Q: A phenylalanine on a target loop, beside strands that mix hydrophobic and acidic side chains, marks this site. The target is a YopX domain-containing protein from Thalassavirus, and the binder is a nanobody.

Target sequence: MKNFECVITSTQPDKYGNVITKEALEKFVGQSKHVYNSFDFSKPPVGMVQHTEIKGDMLIGRGTICDEFLEINDAFFVAPSFLIIKEGEENGHSVYEELEVMDYGLVLDHSDECATPIKEIK

Starting nanobody, numbered sequentially rather than by an antibody scheme: QVQLVESGGGLVQAGGSLRLSCAASESLDSSWAMGWFRQAPGPEREFVATIRLAGGDTYYRNSVKGRFTISRDNAKNTVYLQMNNMKPEDTAVYYCAAEQLDRRTFGARAKYWGQGTQVTVSS

Predicted starting complex, target first:
Amino acid sequence: MKNFECVITSTQPDKYGNVITKEALEKFVGQSKHVYNSFDFSKPPVGMVQHTEIKGDMLIGRGTICDEFLEINDAFFVAPSFLIIKEGEENGHSVYEELEVMDYGLVLDHSDECATPIKEIK
Amino acid sequence: QVQLVESGGGLVQAGGSLRLSCAASESLDSSWAMGWFRQAPGPEREFVATIRLAGGDTYYRNSVKGRFTISRDNAKNTVYLQMNNMKPEDTAVYYCAAEQLDRRTFGARAKYWGQGTQVTVSS
């Protein structure tokens, strides 16, 4: 297991125009959740997001991941899975107003263009 | 393609108990979640409880924690909501919902819904 950091997600519109509000994003702070490869919950987790903080419009995550996922340069993202407690709608797109964090997935394609690939940290 | 059928709604006195059932028309594998939402007179369905079929992880609305329990019976493709110590505020139409969690959220826009079952709590 090695330490990683990335931008997990943001309050900016994703590729489908859906938005997580700042208030909803705050629910991610202070929660530790497992990371599952490709959201495949039938297999053991491959890591954990252990620390989260918000900087500006972005959720920064830090934690541990299996070494092999840091060996391929800039390949993998951490994406959230969440329960929508409250949502609105704006021009046919969701505005997520209150969430509960379920898990994270390790993915090759992230819908939030502000997300960054995992990078090793000390 | 997946059909959900709720049952077990009705009238109950405050402090009483009721158990809702939701049967799925086909077997849902570990990639799915199922849950309960409710709609009182007013604009929105509110989340009540959800269960992930892979590990059985459960999530509850804060106002029902300790009173409501979601569980499942994989052999019957059925989830249950056991509602104890019921309050007049629990009066609503209760809806079963299901969604496949392949990078998906689970909420009021879930793809599969039942018709709903009325639950009324009298004081």

How do the two meet?

A: Every structure and outcome here is a computed prediction, with no experiment behind it. That phenylalanine, the target's F41, lies against the binder's R52, A54 and L101. The binder's CDR3 pairs its backbone with the target strand at F82 and I84, while framework F47 covers the target's L83 and I85. Each variant is compared with the reference, the best design so far.

Q: What does R52I do in the binder's CDR2?

A: Predicted binding is weaker. R52 rests on the target's F41 and forms a salt bridge with its D103. Isoleucine is shorter and uncharged, so it cannot make that bridge, and no reliable pose emerges.

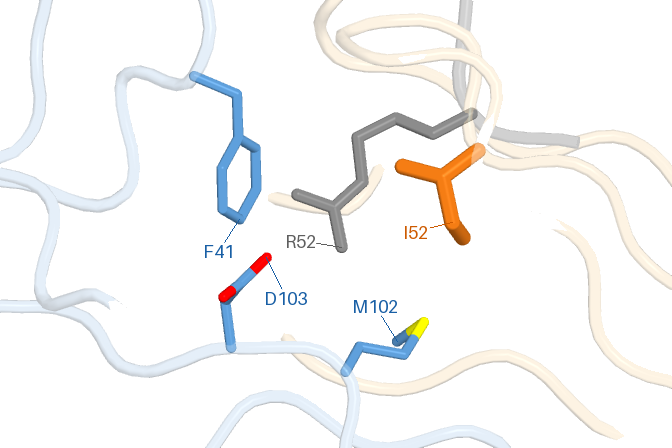
R52I is shown near the target's F41, M102 and D103, with the old side chain gray, the new one orange and target residues blue. These views use one predicted model apiece and draw its polar contacts as dashes; the text goes by what most predictions agree on, which may be fewer bonds.

Q: What about T105L with A108P, both in CDR3?

A: The predicted effect is negative. T105 sits against the target's F82 and I84, and A108 grazes its E87. The variant has no dependable placement. Leucine adds bulk and proline restricts the backbone, so either could be responsible.

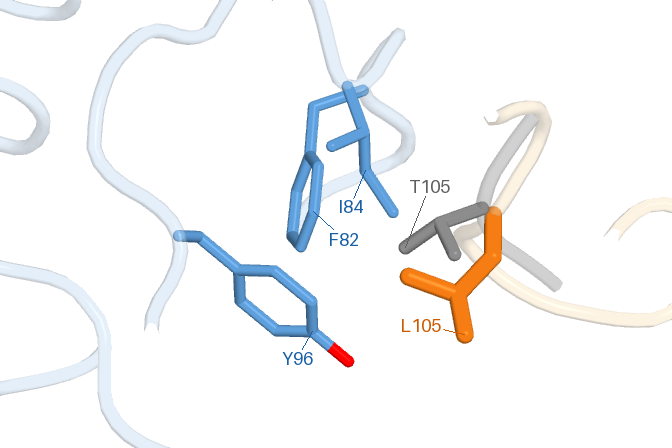
T105L is shown with the target's F82, I84 and Y96.

Q: And T105I alone?

A: This gives weaker predicted binding, with an uncertain pose. Isoleucine keeps threonine's branching but replaces the hydroxyl with a larger hydrocarbon group. Although the target's F82 and I84 are hydrophobic, the space beside them may favor something small or polar.

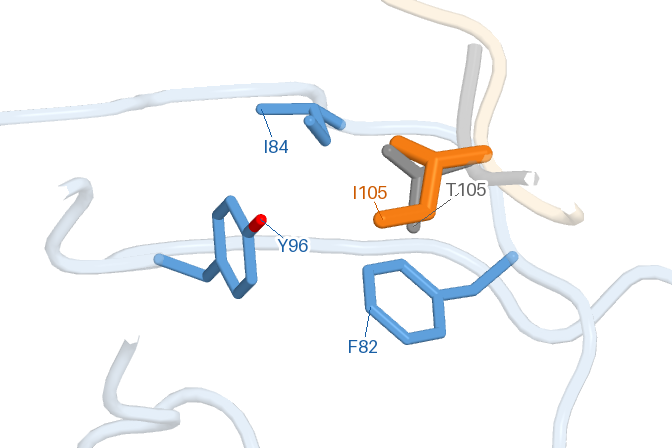
T105I appears beside the target's F82, I84 and Y96.

Q: How does R52D fare?

A: Binding is predicted to weaken, and the complex is poorly defined. Aspartate lacks arginine's reach along the target's F41 and would bring negative charge toward its D103, turning a likely attraction into repulsion.

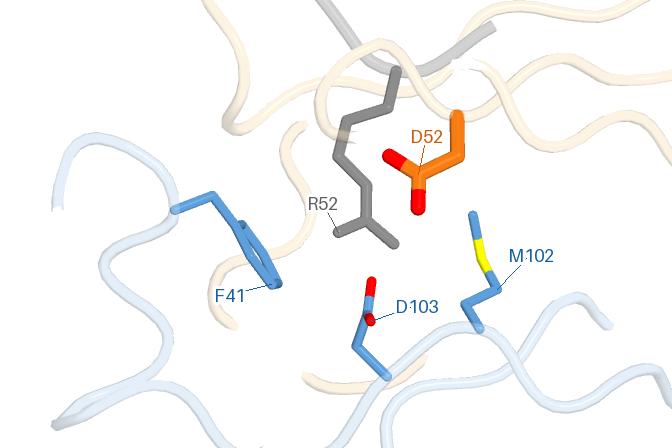
R52D is drawn with the target's F41, M102 and D103.

Q: What happens with D57K in CDR2 and R109K in CDR3?

A: The predicted effect is about neutral, so the reference stays. D57 has no stable partner, whereas K57 forms a salt bridge with the target's D103, and the binder's Y59 also gains a hydrogen bond to D103. K109 keeps arginine's bridge to the target's E87 but loses the hydrogen bond to S94. Gains and losses may cancel.

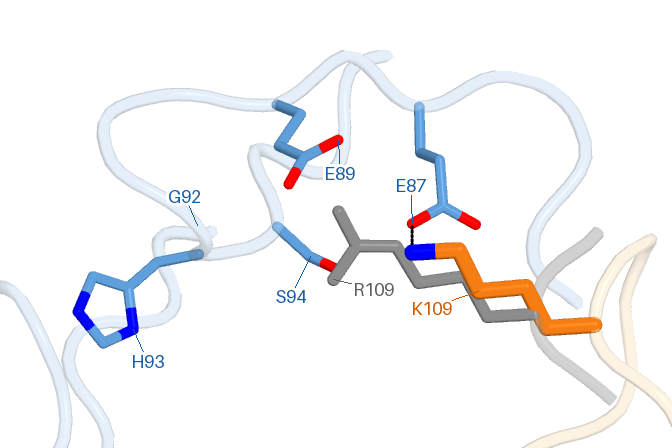
R109K is shown with the target's E87, E89, G92, H93 and S94.

Q: What does G55D do in CDR2?

A: Predicted binding is stronger, and D55 is carried forward. Glycine makes no lasting contact, while aspartate brushes the target's F41. The binder's A54 now meets the target's S42, though its D57 comes close to the like-charged D103. These contacts hardly explain the gain; replacing a flexible glycine may steady the loop.

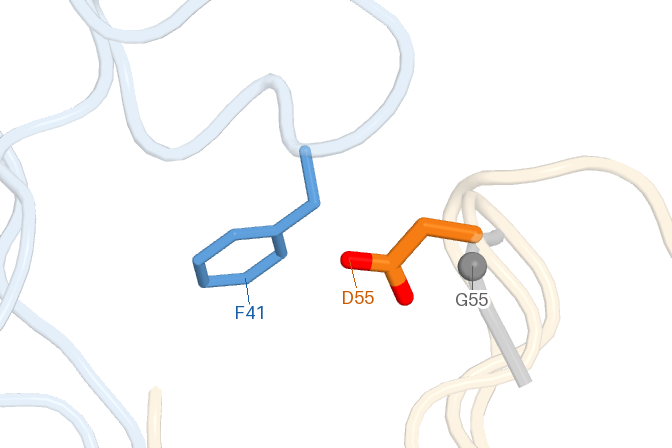
G55D appears next to the target's F41.

Q: How about S30V in CDR1 together with Y59G in CDR2?

A: The predicted effect is strongly negative, and no trustworthy pose remains. S30 only skims the target's S42, but Y59 lies on its L83 and M102. Removing that ring is the likelier cause, though the pair does not isolate it.

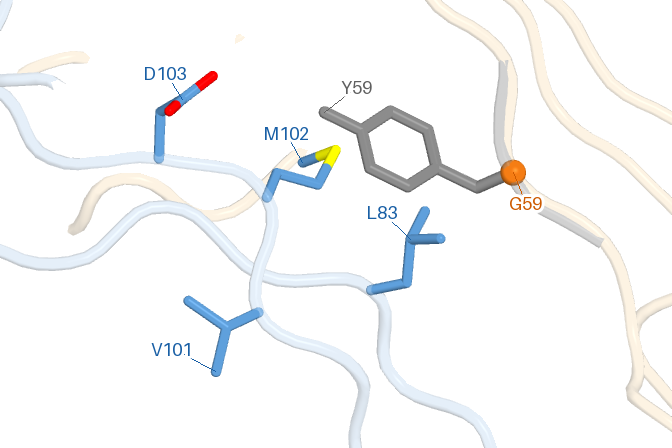
Y59G is shown near the target's L83, V101, M102 and D103, with the variant laid onto the earlier design's pose.

Q: And R52W combined with T105L?

A: Predicted binding is much weaker, with no settled placement. Tryptophan could in principle stack on the target's F41, but it gives up the salt bridge to D103. Leucine adds bulk where threonine meets the target's F82 and I84. Their shares of the loss cannot be separated.

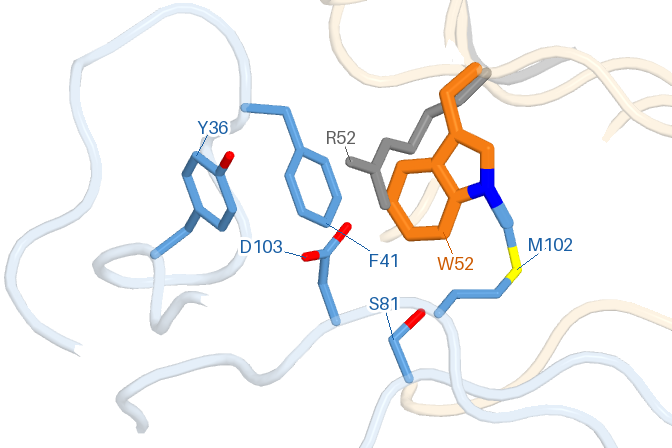
R52W is drawn with the target's Y36, F41, S81, M102 and D103.

Q: What does Y59R do?

A: It has a large negative predicted effect, leaving the pose unresolved. Tyrosine offers a broad, flat surface to the target's L83 and M102. A flexible, charged arginine probably suits that hydrophobic patch poorly, even with acidic residues nearby.

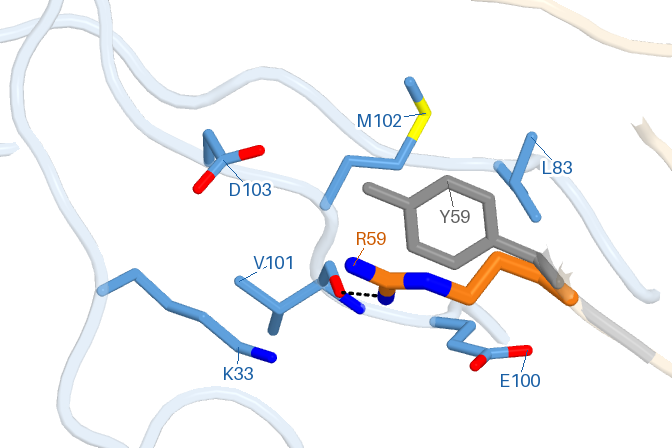
Y59R is shown among the target's K33, L83, E100, V101, M102 and D103.

Q: What comes of L101F and R109S in CDR3?

A: The pair weakens predicted binding, and the pose moves. The binder's F101 keeps leucine's contact with the target's F41 and also reaches M102. S109 only grazes the target's I84 and E87, losing arginine's salt bridge to E87 and hydrogen bond to S94. That loss may outweigh the added packing.

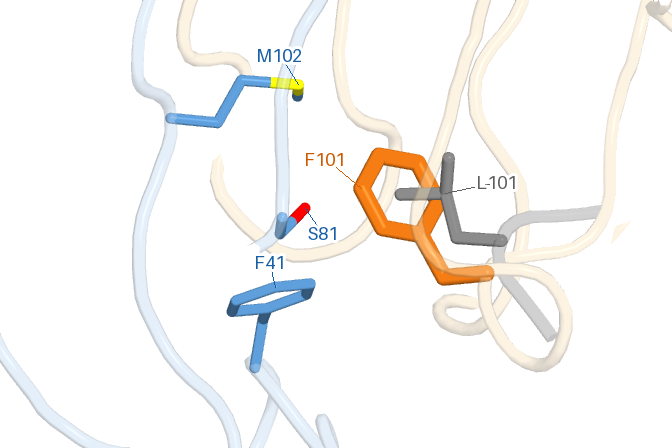
L101F appears with the target's F41, S81 and M102.

Q: And R109L by itself?

A: The predicted effect is negative. Leucine lies against the target's I84 and E87, but can neither pair with the charge of E87 nor hydrogen-bond to S94. Hydrophobic contact seems an inadequate replacement for those polar links.

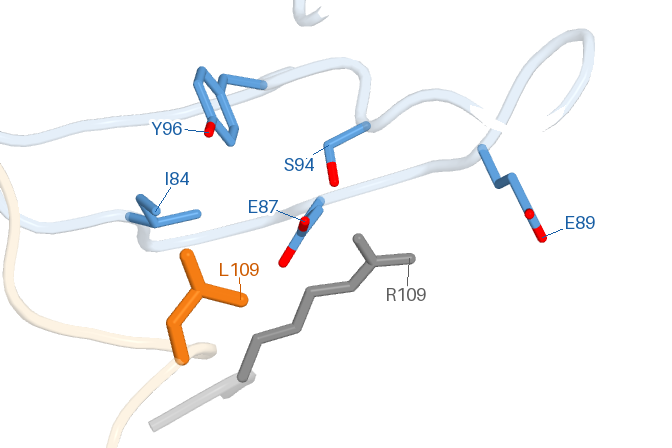
R109L is shown with the target's I84, E87, E89, S94 and Y96.

Q: What about R103Y in the binder's CDR3?

A: Predicted binding is much stronger, and this variant becomes the reference, retaining D55. Arginine has no regular partner, whereas tyrosine settles against the target's F39, an aromatic pairing.

The binder also shifts, bringing in more framework. Its F37 meets the target's I85, its E44 forms a salt bridge with K86, and its F47 reaches E100. Meanwhile the binder's T50 and Y59 leave the target's L83, and A54 leaves S42. The benefit probably reflects this whole rearrangement.

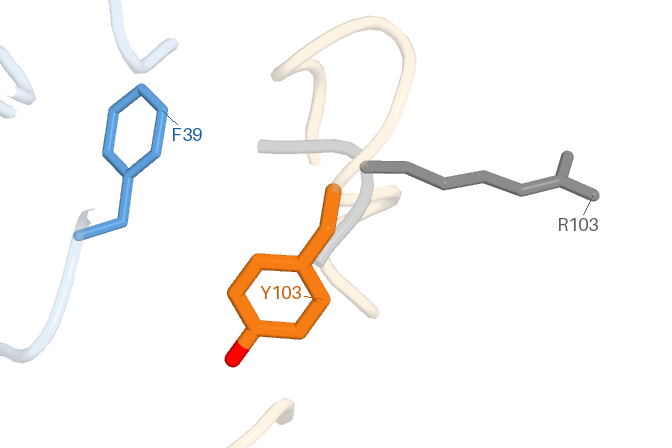
R103Y is drawn beside the target's F39.

Q: How does Y59W fare in CDR2?

A: Binding is predicted to be weaker. Y59 now rests on the target's M102 and hydrogen-bonds to D103. Tryptophan covers L83 and M102 but drops that bond, and the pose shifts. The binder's A54 regains the target's S42, and its R104 engages F39 and S81, but the new framework contacts with I85, K86 and E100 disappear. Fitting the larger ring may come at the framework's expense.

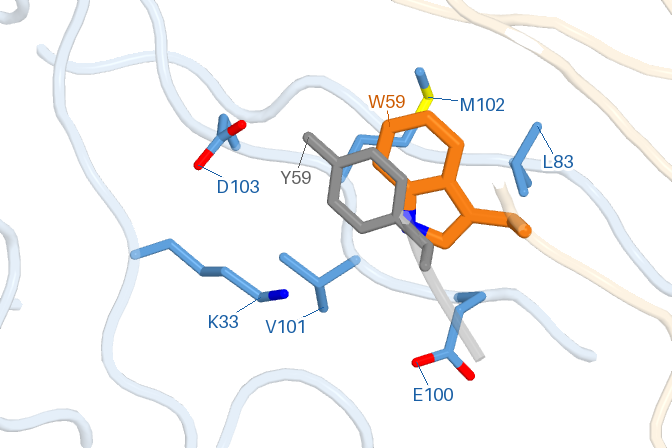
Y59W is shown with the target's K33, L83, E100, V101, M102 and D103.

Q: What does T105S do?

A: Its predicted effect is negative. In this reference, T105 leans on the target's Y16. Serine instead contacts Y96 and hydrogen-bonds to it. Since isoleucine also loses ground in the earlier pose, threonine's combination of methyl and hydroxyl may be what suits this position.

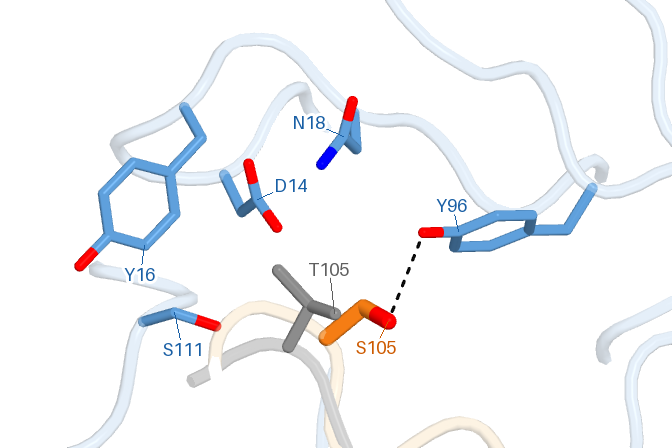
T105S appears with the target's D14, Y16, N18, Y96 and S111.

Q: And A54G in CDR2?

A: Predicted binding is far weaker, with no reliable pose. Alanine's methyl group sits on the target's F41. Glycine removes that contact and frees the backbone, and both effects could loosen CDR2's hold on the ring.

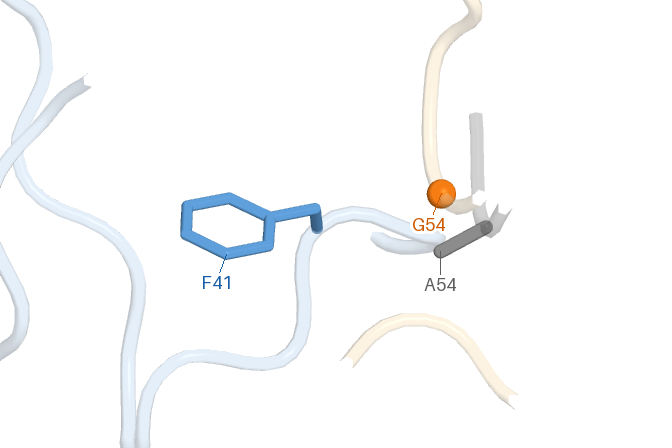
A54G is shown next to the target's F41.

Q: What happens with R109K on its own?

A: The predicted effect is strongly negative. Lysine keeps the salt bridge to the target's E87 and adds a hydrogen bond to S94, but loses arginine's contact with I84. The pose shifts, with the binder's R104 engaging the target's F39, S81 and F82 while the framework contacts gained with Y103 vanish. Charge alone seems insufficient here. The earlier neutral result involves both another pose and the accompanying D57K.

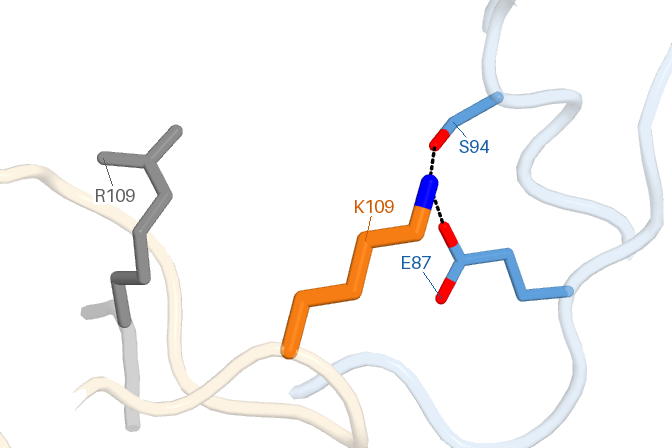
R109K is drawn with the target's E87 and S94, with the old binder laid onto the new pose.

Q: What about A33N in CDR1 together with Y59W?

A: Predicted binding is stronger, and both substitutions enter the reference. A33 has no consistent contact, while N33 lightly touches the target's M102. W59 stays on M102 and exchanges tyrosine's hydrogen bond to D103 for bonding to the target backbone at V101 and M102.

Because Y59W alone is unfavorable against the same reference, N33 makes the difference in this pairing, perhaps by helping to seat the larger ring. Its effect without W59 is unknown.

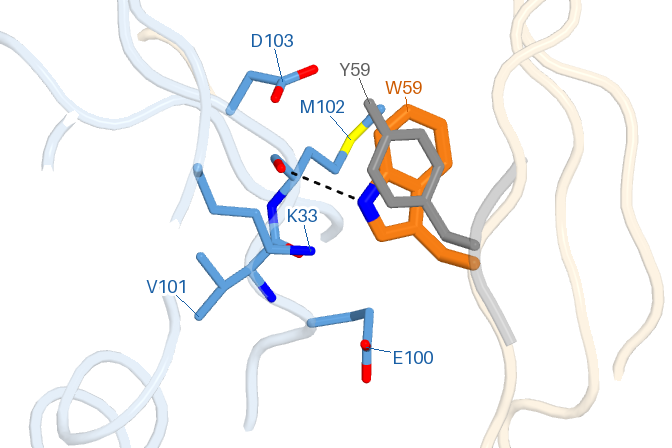
Y59W is shown with the target's K33, E100, V101, M102 and D103.

Q: And N33F?

A: This makes predicted binding much weaker. Phenylalanine presses more fully on the target's M102, but the pose moves. Again the binder's R104 engages the target's F39, S81 and F82, and the framework contacts gained with Y103 are lost. The ring may be too bulky for the reference arrangement.

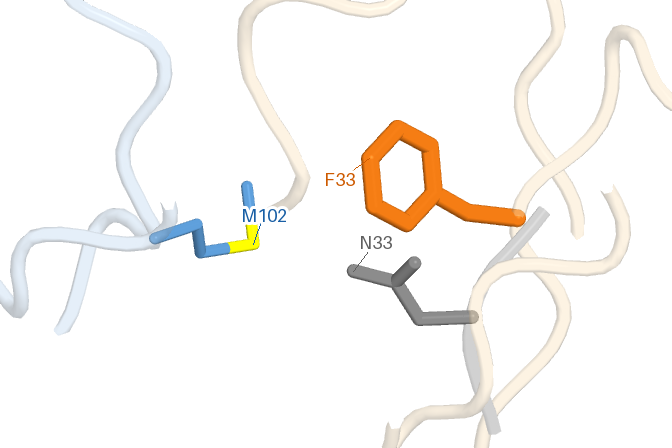
N33F appears beside the target's M102.

Q: Which design is best overall?

A: The one carrying A33N, G55D, Y59W and R103Y. Its predicted binding is much stronger than the starting design's, and its modelled interface is well defined.

Final sequence: QVQLVESGGGLVQAGGSLRLSCAASESLDSSWNMGWFRQAPGPEREFVATIRLADGDTWYRNSVKGRFTISRDNAKNTVYLQMNNMKPEDTAVYYCAAEQLDYRTFGARAKYWGQGTQVTVSS

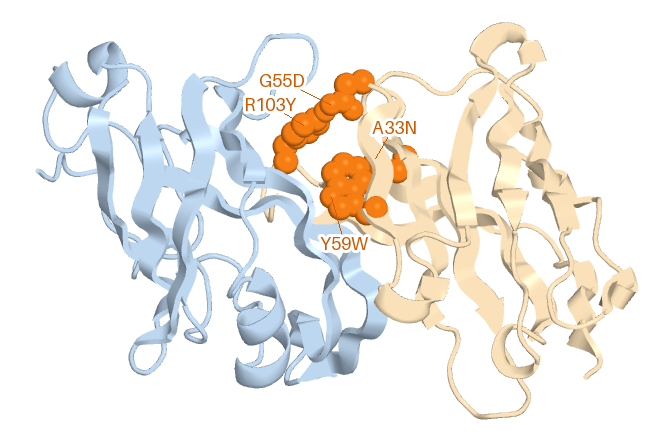
The whole final complex is shown with the target pale blue, the binder pale orange and the side chains that differ from the start as orange spheres.

Q: What does this target want from a binder?

A: The predictions favor a CDR2 that surrounds the target's F41 with R52, A54 and D55, with the arginine also pairing with D103. Position 59 favors an aromatic ring on the target's M102, and tryptophan helps when accompanied by N33.

In CDR3, they favor tyrosine at 103, threonine at 105 against the target's Y16, and arginine at 109 spanning I84 and E87. In the final model, the binder's F106 lies on the target's F39, A79 and V107, while F106 and A108 pair their backbones with the strand carrying F82 and I84. Framework F37 and F47 cover hydrophobic residues of that strand, and E44 meets its K86. These strand-pairing and framework roles rest mainly on modelled contacts.

The predictions disfavor losing the positive charge at 52, glycine at 54, arginine at 59, a bulky ring at 33, and the replacements tried for T105 and R109. An extra local contact tends to be a poor trade when the framework loses its hold on the target's I85, K86 and E100.